The target is a cation transporter from Hyphomicrobiales, possibly a single domain of it.

Target sequence: MPYANNADLPDAVRHNLLEHAQDIYREAFNHAFAAHVGDPRQEEGAHRIAWAAVKRSYMKLGGQWVGKADTRRAFRDTARQLRSR

Starting antibody Fv, numbered sequentially along each chain: VH: QVQLQESGPGLVKPSETLSLTCTVSGGSISRNYWSWIRQPPGKGLEWIGYIDNKRRTNYNPSLKSRVTISVDTAKNQFSLNLNSVTAADTAVYYCARGAIIFDPDRGLIRIMDVWGQGTPVTVSS VL: DIVMTQSPLSLPVTPGEPASMSCRSSQSLQLFDDNNDLDWYLQKPGQSPQLLIYLASKRFSGVSDRFSGSGSGTNFTLKISRVEAEDVGVYYCMQTLQSSYTFGPGTKVDIK

Co-folded model of the target and the binder:
């Protein structure tokens, strides 16, 4: 598995995504990476697929990516997330 | 902040190996991608190849049989070896950083954002 | 192999006027998403190349908003809204779709 934990994700991913979005990214990346063994674009393609998976589930709100189903709850949590960054 | 400087001999004899080193300062070689590019006199840019943070390489197919790119993490350097050179390999050689950045539309991307000054290499008897 | 072409190869310009140049690829530079794997570089006389535009249309940090990139698929354009003397040099497009990158031949911009 290329990324066993969210802490193993690239710094740019960890910097820009909340923990649950990082879970989606990591799981989608690992699945896509395993499916494209032998492809010279294996890692690059896996990153693009992982980001697409996050975007299907999330939207950018107030400078952060939040779940589309959780938009109202995300407003209440935004201050906490900003301080943890 | 990050600076790259090419070094190596400016003159190489035909059939010998061209060896160049790029020294990285103000940042760690253990991150990002690292590329070599060349430019023959009066001509355009030609990408040679890159090495990534996991030591994986990708090379221009026209050069692949003769080229090796490597990293020395202790010296914070990466290097180019080009075997069996001819006059056609006379060029200015550049090293460049392939920075990994985040874009809202793509996610992770690589861009060649920092380049060395370039070092001229002549292949001549 | 993706072949990159650029036109014109030589572009004389007048300071203060707009300028436009084209880049064409032998196959689409889109893969896995709607983004285009096309970067633009400027090499000023006697200098190393510098990144201007990435993903066909995004300006790199510090690049003047006089520069804009557009296009998709196989056809791309770089525009300068008002040419300045410091814009002189050779402009290269480069595809990054494949693991092996390819530059176009360049458009040389000169002040007439």
């Amino acid at each position: 598995m290329p990324y066993a934990n969210n802490a193993d994700l690239p710094d740019a991913v960890r910097h820009n995504l909340l923990e649950h979005a990082q879970d989606i990214y990591r799981e989608a990346f690992n699945h896509a990476f395993a499916a494209h063994v032998g492809d010279p674009r294996q890692e690059e393609g896996a990153h693009r697929i992982a980001w697409a998976a996050v975007k299907r589930s999330y939207m950018k709100l107030g400078g952060q990516w939040v779940g589309k189903a959780d938009t109202r709850r995300a407003f209440r949590d935004t201050a906490r997330q900003l301080r943890s960054r | 902040q990050v600076q790259l400087q090419e070094s190596g001999p400016g003159l190489v004899k035909p059939s010998e190996t061209l060896s160049l080193t790029c020294t990285v300062s103000g940042g760690s070689i253990s991150r990002n991608y690292w590329s070599w590019i060349r430019q023959p006199p009066g001509k355009g840019l030609e990408w040679i190849g890159y090495i990534d943070n996991k030591r994986r390489t990708n090379y221009n197919p026209s050069l692949k049989s003769r080229v090796t790119i490597s990293v020395d993490t202790a010296k914070n350097q990466f290097s180019l070896n080009l075997n069996s050179v001819t006059a056609a390999d006379t060029a200015v050689y550049y090293c460049a950083r392939g920075a990994i950045i985040f874009d809202p539309d793509r996610g992770l991307i690589r861009i060649m954002d920092v380049w060395g000054q370039g070092t001229p290499v002549t292949v001549s008897s | 192999d993706i072949v990159m072409t650029q036109s014109p190869l030589s572009l004389p310009v007048t300071p203060g006027e707009p300028a436009s140049m084209s880049c064409r690829s032998s196959q689409s530079l889109q893969l896995f998403d709607d983004n285009n794997d096309l970067d633009w570089y400027l090499q000023k006389p006697g200098q190393s190349p510098q990144l201007l535009i990435y993903l066909a249309s995004k300006r790199f940090s510090g690049v003047s908003d006089r520069f804009s990139g557009s296009g998709s698929g196989t056809n791309f354009t770089l525009k300068i809204s008002r040419v300045e003397a410091e814009d002189v040099g050779v402009y290269y497009c480069m595809q990054t779709l494949q693991s092996s990158y390819t530059f176009g031949p360049g458009t040389k911009v000169d002040i007439k």

All structures and effects reported here are computed, not measured.

Applied to the starting design, our reference, VH N53→H + VL D37→E + VL L97→V is predicted to disfavor binding. In the reference, VL D37 forms a salt bridge with target R48, VL L97 makes a backbone hydrogen bond to target R41, and VH N53 has no steady partner. The variant has no reliable pose, leaving the cause open.

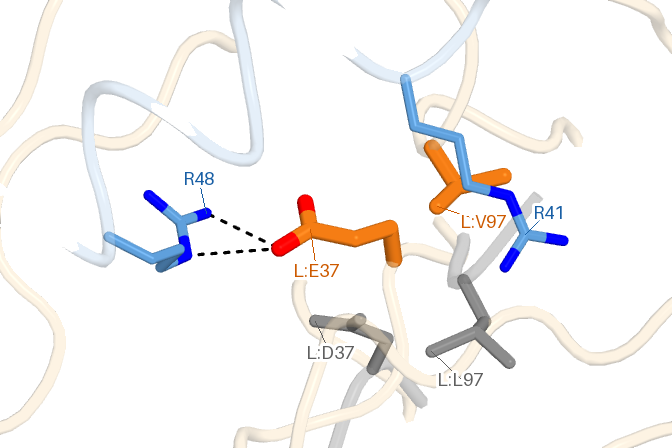
VL D37→E and L97→V near target R41 and R48, with old side chains gray, new ones orange and target residues blue. These views use one predicted model apiece and draw its polar contacts as dashes; the description keeps to bonds found in a majority of the models.

The VH R31→Q + VH F102→S variant is expected to bind far worse. It removes a salt bridge to target D11 and an aromatic ring packed against target A12, N16 and W51. Small, polar serine seems a poor replacement for that ring, although no dependable pose emerges.

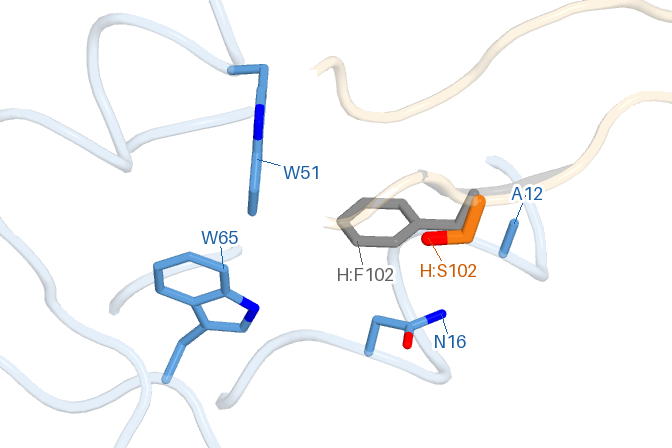
VH F102→S, overlaid on the earlier pose, with target A12, N16, W51 and W65.

VH I100→Y + VH R106→Y + VL L97→V counts as a predicted gain and becomes the reference. In CDR-H3, VH Y100 packs against target H47, where isoleucine had no steady contact, and VH Y106 removes a positive charge beside target R48. Either could help. VL V97 keeps the backbone bond to target R41.

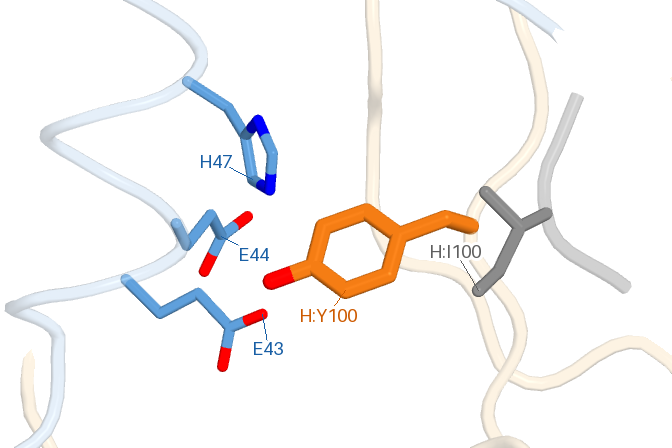
VH I100→Y with target E43, E44 and H47.

Applied to this reference, VL D33→E + VL D37→E is predicted to favor binding, and both CDR-L1 mutations are kept. Glutamate reaches one methylene farther than aspartate. VL D33 only grazed target R48, whereas E33 packs against target A52 and pairs with R56. VL E37 retains salt bridges to target R41 and R48, though it approaches the like-charged E44.

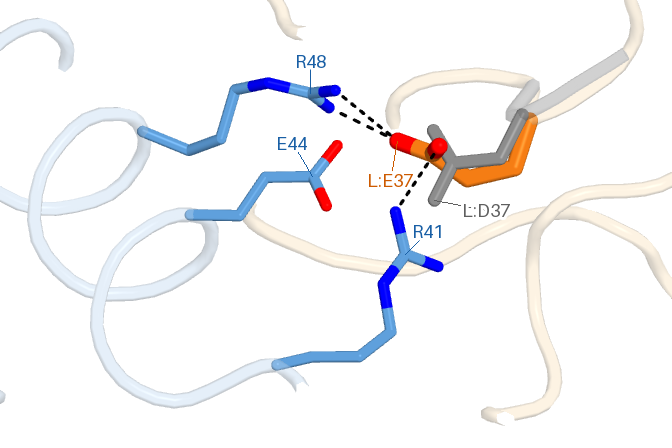
VL D37→E with target R41, E44 and R48.

The VH L108→G + VL V97→F variant is expected to bind far worse. Glycine gives up leucine's packing against target P10 and H47, making backbone bonds to target Y25 and R48 in a shifted pose. VL F97 packs against target R41 instead of hydrogen bonding to it. The lost leucine contact is a plausible cost.

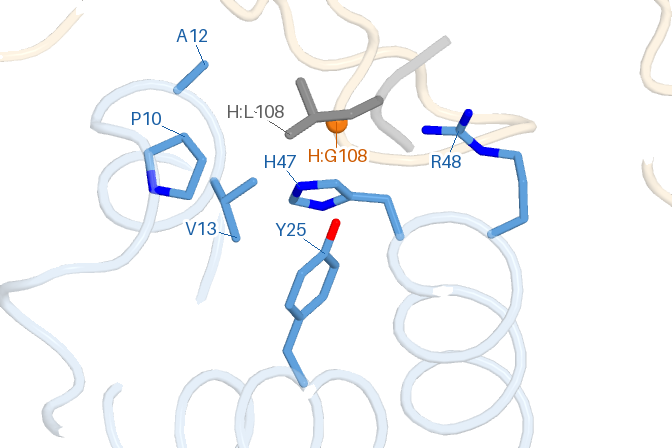
VH L108→G with target P10, A12, V13, Y25, H47 and R48.

VH P104→K + VH L108→R + VL E37→Q counts as a large predicted loss. No convincing pose results, but the chemistry suggests why: a charge replaces the leucine on a largely nonpolar patch, lysine loosens the loop where proline's backbone bonded to target W51, and glutamine cannot form salt bridges with target R41 and R48.

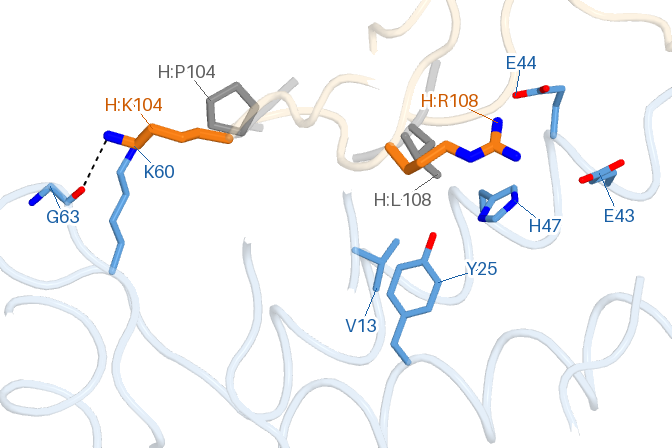
VH L108→R and P104→K with target V13, Y25, E43, E44, H47, K60 and G63.

Applied to the reference, VH Y33→K + VH N53→H + VL L31→Y is predicted to favor binding, and all three are carried forward. VH position 33 trades a hydrogen bond to target E43 for a salt bridge with E44, while VH Y100 and R110 take up E43. VL Y31 hydrogen bonds to target D39, where leucine only brushed R41. VH H53 has no steady contact. Every mutation of the first variant is now in the reference, so a combination's result need not condemn its members.

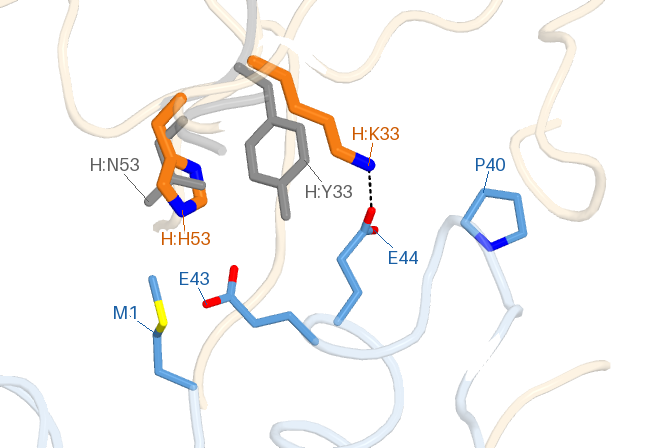
VH Y33→K and N53→H with target M1, P40, E43 and E44.

The VH P104→A + VH G107→S + VL Y31→E variant is expected to bind far worse and has no reliable pose. Replacing proline and glycine may reshape CDR-H3 beside target W51, and glutamate puts a negative charge where tyrosine bonded to the acidic target D39.

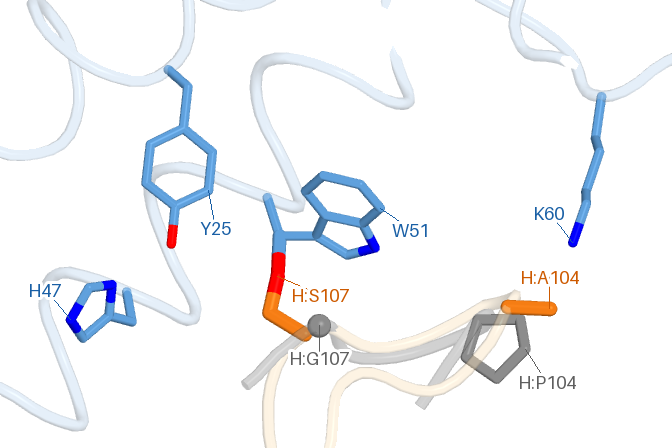
VH P104→A and G107→S with target Y25, H47, W51 and K60.

VH D105→Y + VH R110→M + VL L55→G counts as a large predicted loss. VH Y105 keeps the backbone bond to target K55, and VL L55 had only skimmed target R48. The likelier cause is methionine, which cannot replace arginine's salt bridges to target E43 and E44. The pose shifts, and VH Y100 stops packing against both glutamates.

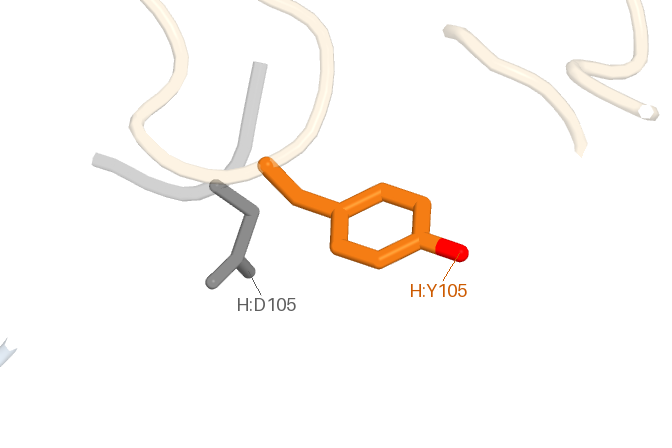
VH D105→Y, with the old binder overlaid on the new pose.

Applied to the reference, VH D105→H + VH Y106→E + VL F32→I is predicted to be roughly binding-neutral, so the reference stands. The bond from VH 105 to target K55 survives, as suits a backbone interaction, and VH 106 remains peripheral. VL I32 still packs against target G45 and R48, exchanging R41 for I49.

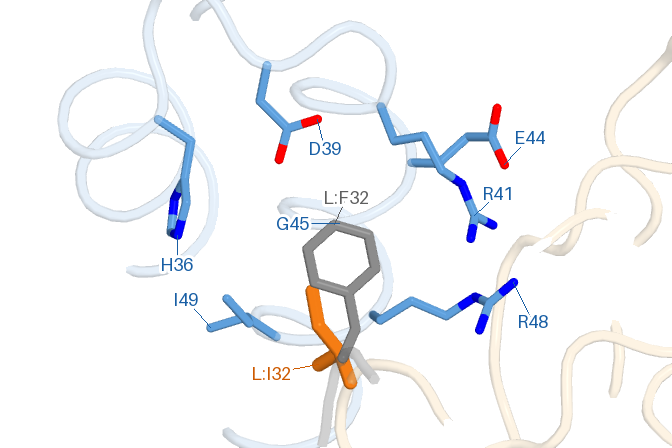
VL F32→I with target H36, D39, R41, E44, G45, R48 and I49.

The VL F32→R + VL E37→K variant is expected to bind far worse. A packing ring and a complementary acid give way to positive charges, with VL R32 near target R48 and VL K37 near target R41. The lysine pairs with target E44 in a shifted pose, but repulsion probably outweighs this.

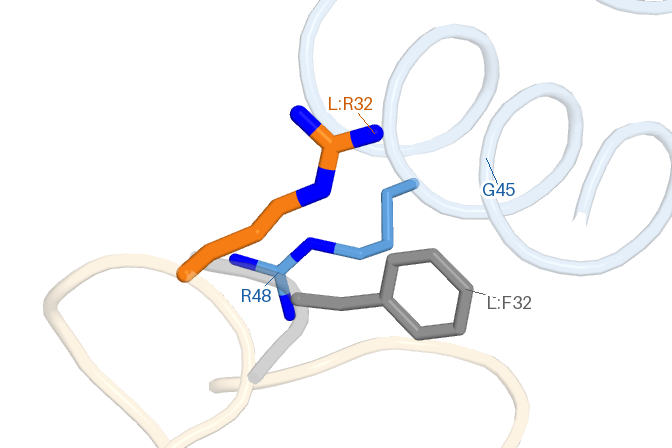
VL F32→R near target G45 and R48, with the old binder overlaid on the new pose.

VH L108→F + VH R110→K + VL Y31→I counts as a large predicted loss. VH F108 packs broadly, reaching target L17, Y25 and W51, but the pose moves. VH K110 holds target E44 without E43, and VL I31 cannot hydrogen bond to target D39. Wider contact at one position does not ensure a better interface.

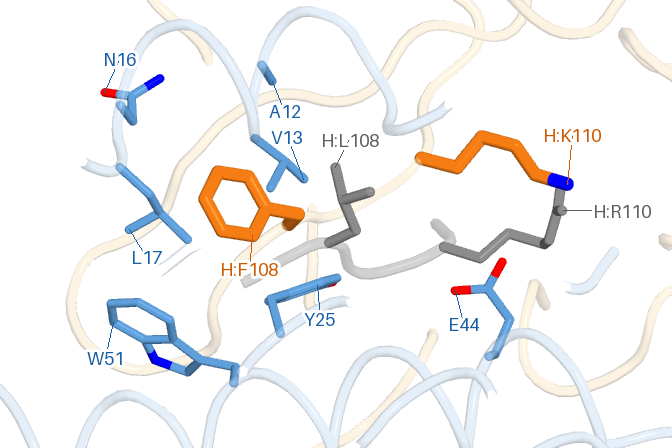
VH L108→F and R110→K with target A12, V13, N16, L17, Y25, E44 and W51.

Applied to the reference, VH P104→V + VH Y106→L + VH I109→V is predicted to be about neutral and is not adopted. VH V104 preserves the backbone bond to target W51, so proline itself appears dispensable. VH L106 remains marginal, and the shorter VH V109 loosens its packing against target R48 without evident cost.

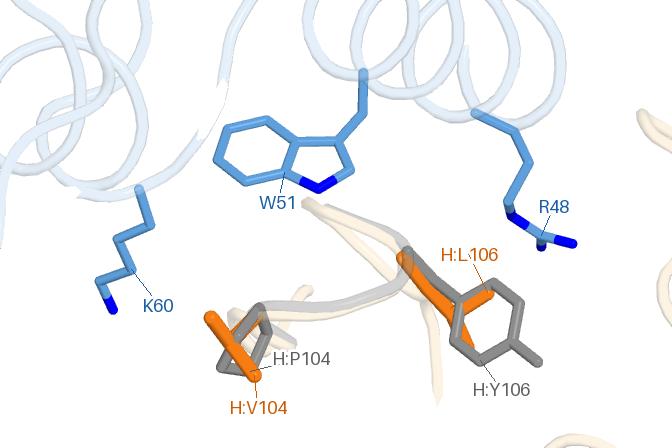
VH P104→V and Y106→L with target R48, W51 and K60.

The VH F102→I + VH G107→A + VL V97→Y variant is expected to bind far worse. Isoleucine may not reproduce the ring's fit against target A12, N16 and W51. The other mutations add bulk near target W51 and R41, and without a trustworthy pose the causes cannot be separated.

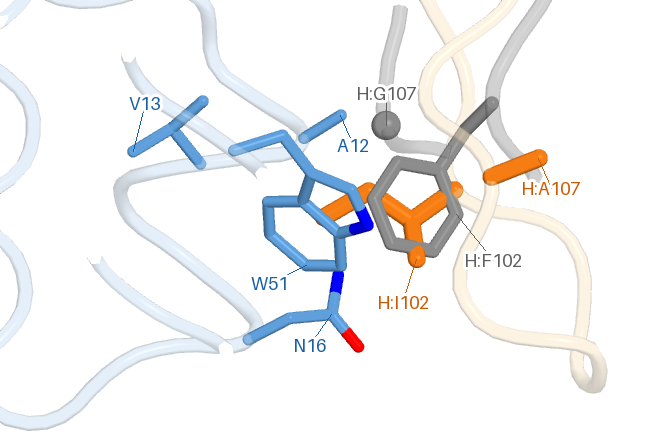
VH F102→I and G107→A with target A12, V13, N16 and W51.

VL F32→W + VL S99→R counts as neutral in the prediction, leaving the reference unchanged. Tryptophan keeps phenylalanine's contacts and adds target E44 and I49, while arginine packs against target P40 as serine did. The loss of the VL V97 bond to target R41 may offset the added packing.

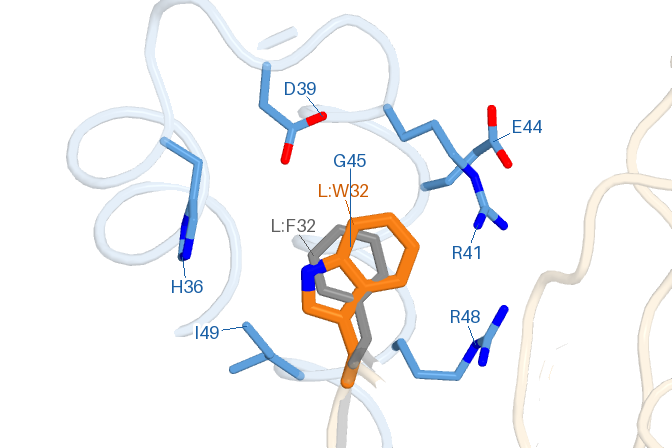
VL F32→W with target H36, D39, R41, E44, G45, R48 and I49.

Applied to the reference, VH R110→K + VL E33→W + VL L55→E is predicted to disfavor binding strongly. VL E55 gains a salt bridge with target R48, but VL W33 forfeits the one with target R56. Lysine at VH 110 again misses target E43, suggesting that arginine's broad guanidinium group matters as well as its charge.

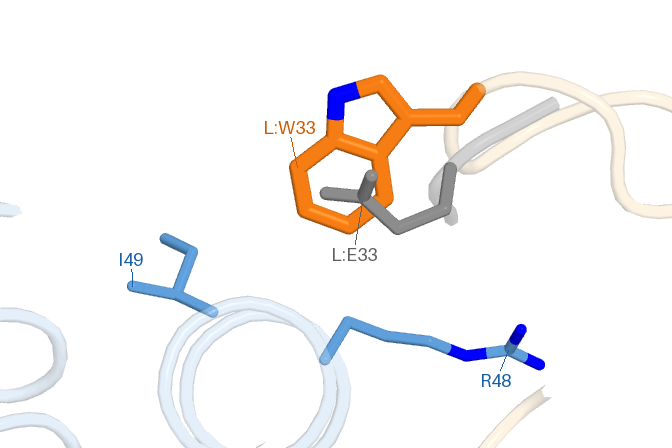
VL E33→W near target R48 and I49, with the old binder overlaid on the new pose.

The VH K33→H + VH D105→G + VL F32→N variant is expected to bind far worse. Histidine replaces the salt bridge to target E44 with a hydrogen bond to E43, glycine loses the backbone bond to target K55, and asparagine only brushes target R48 where phenylalanine packed. Each may contribute as the pose shifts.

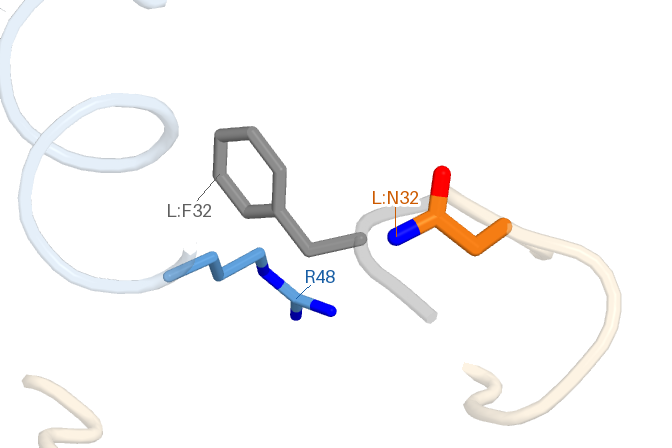
VL F32→N near target R48, with the old binder overlaid on the new pose.

VH F102→T + VH D103→I + VL S99→G counts as a large predicted loss. Threonine hydrogen bonds to target A12 and N16 and still meets W51, but apparently cannot stand in for the ring. VH 103 stays peripheral, VL G99 loosens its contact with target P40, and the shifted pose separates VH K33 from target E44.

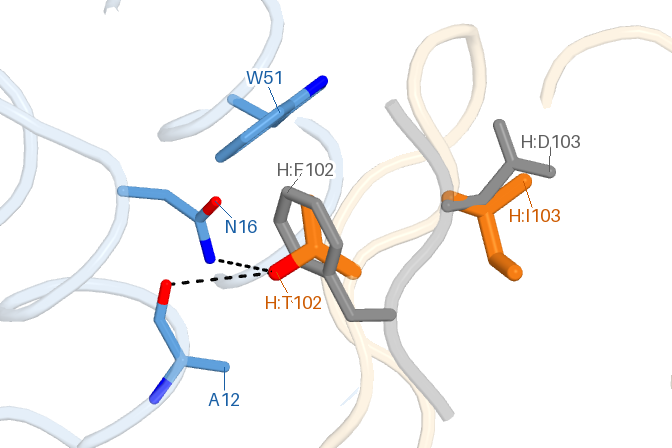
VH F102→T and D103→I with target A12, N16 and W51.

The best design is therefore the standing reference, with VH Y33→K + N53→H + I100→Y + R106→Y and VL L31→Y + D33→E + D37→E + L97→V. It has a confidently modelled interface and is predicted to bind far better than the start.

Final sequence: VH: QVQLQESGPGLVKPSETLSLTCTVSGGSISRNKWSWIRQPPGKGLEWIGYIDHKRRTNYNPSLKSRVTISVDTAKNQFSLNLNSVTAADTAVYYCARGAYIFDPDYGLIRIMDVWGQGTPVTVSS VL: DIVMTQSPLSLPVTPGEPASMSCRSSQSLQYFEDNNELDWYLQKPGQSPQLLIYLASKRFSGVSDRFSGSGSGTNFTLKISRVEAEDVGVYYCMQTVQSSYTFGPGTKVDIK

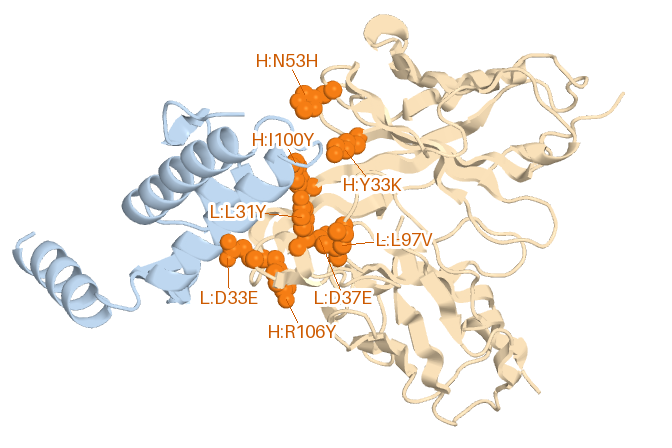
The final complex, with the target pale blue, the binder pale orange and the mutated side chains as orange spheres.

Because mutations came in groups, preferences at single positions remain inferences. The predictions favor a nonpolar CDR-H3 core, with phenylalanine at VH 102 against target A12, N16 and W51, and leucine at VH 108 against target P10, V13 and H47. Every variant replacing either fares far worse. Around this core they favor matched charges: VH R110 and K33, supported by VH Y100, face target E43 and E44, while glutamates at VL 33 and 37 face target R56, R41 and R48.

Beside target G45 and R48, VL 32 appears to need a sizable hydrophobic side chain, whether phenylalanine, isoleucine or tryptophan, and tyrosine at VL 31 offers a hydrogen bond to target D39. VH 104 and 105 bond through the backbone and tolerate some substitutions, as does the peripheral VH 106. The predictions argue against positive charges in CDR-L1 facing the target's arginines, against replacing VH R110 even with lysine, and against giving up hydrophobic packing for small or polar side chains.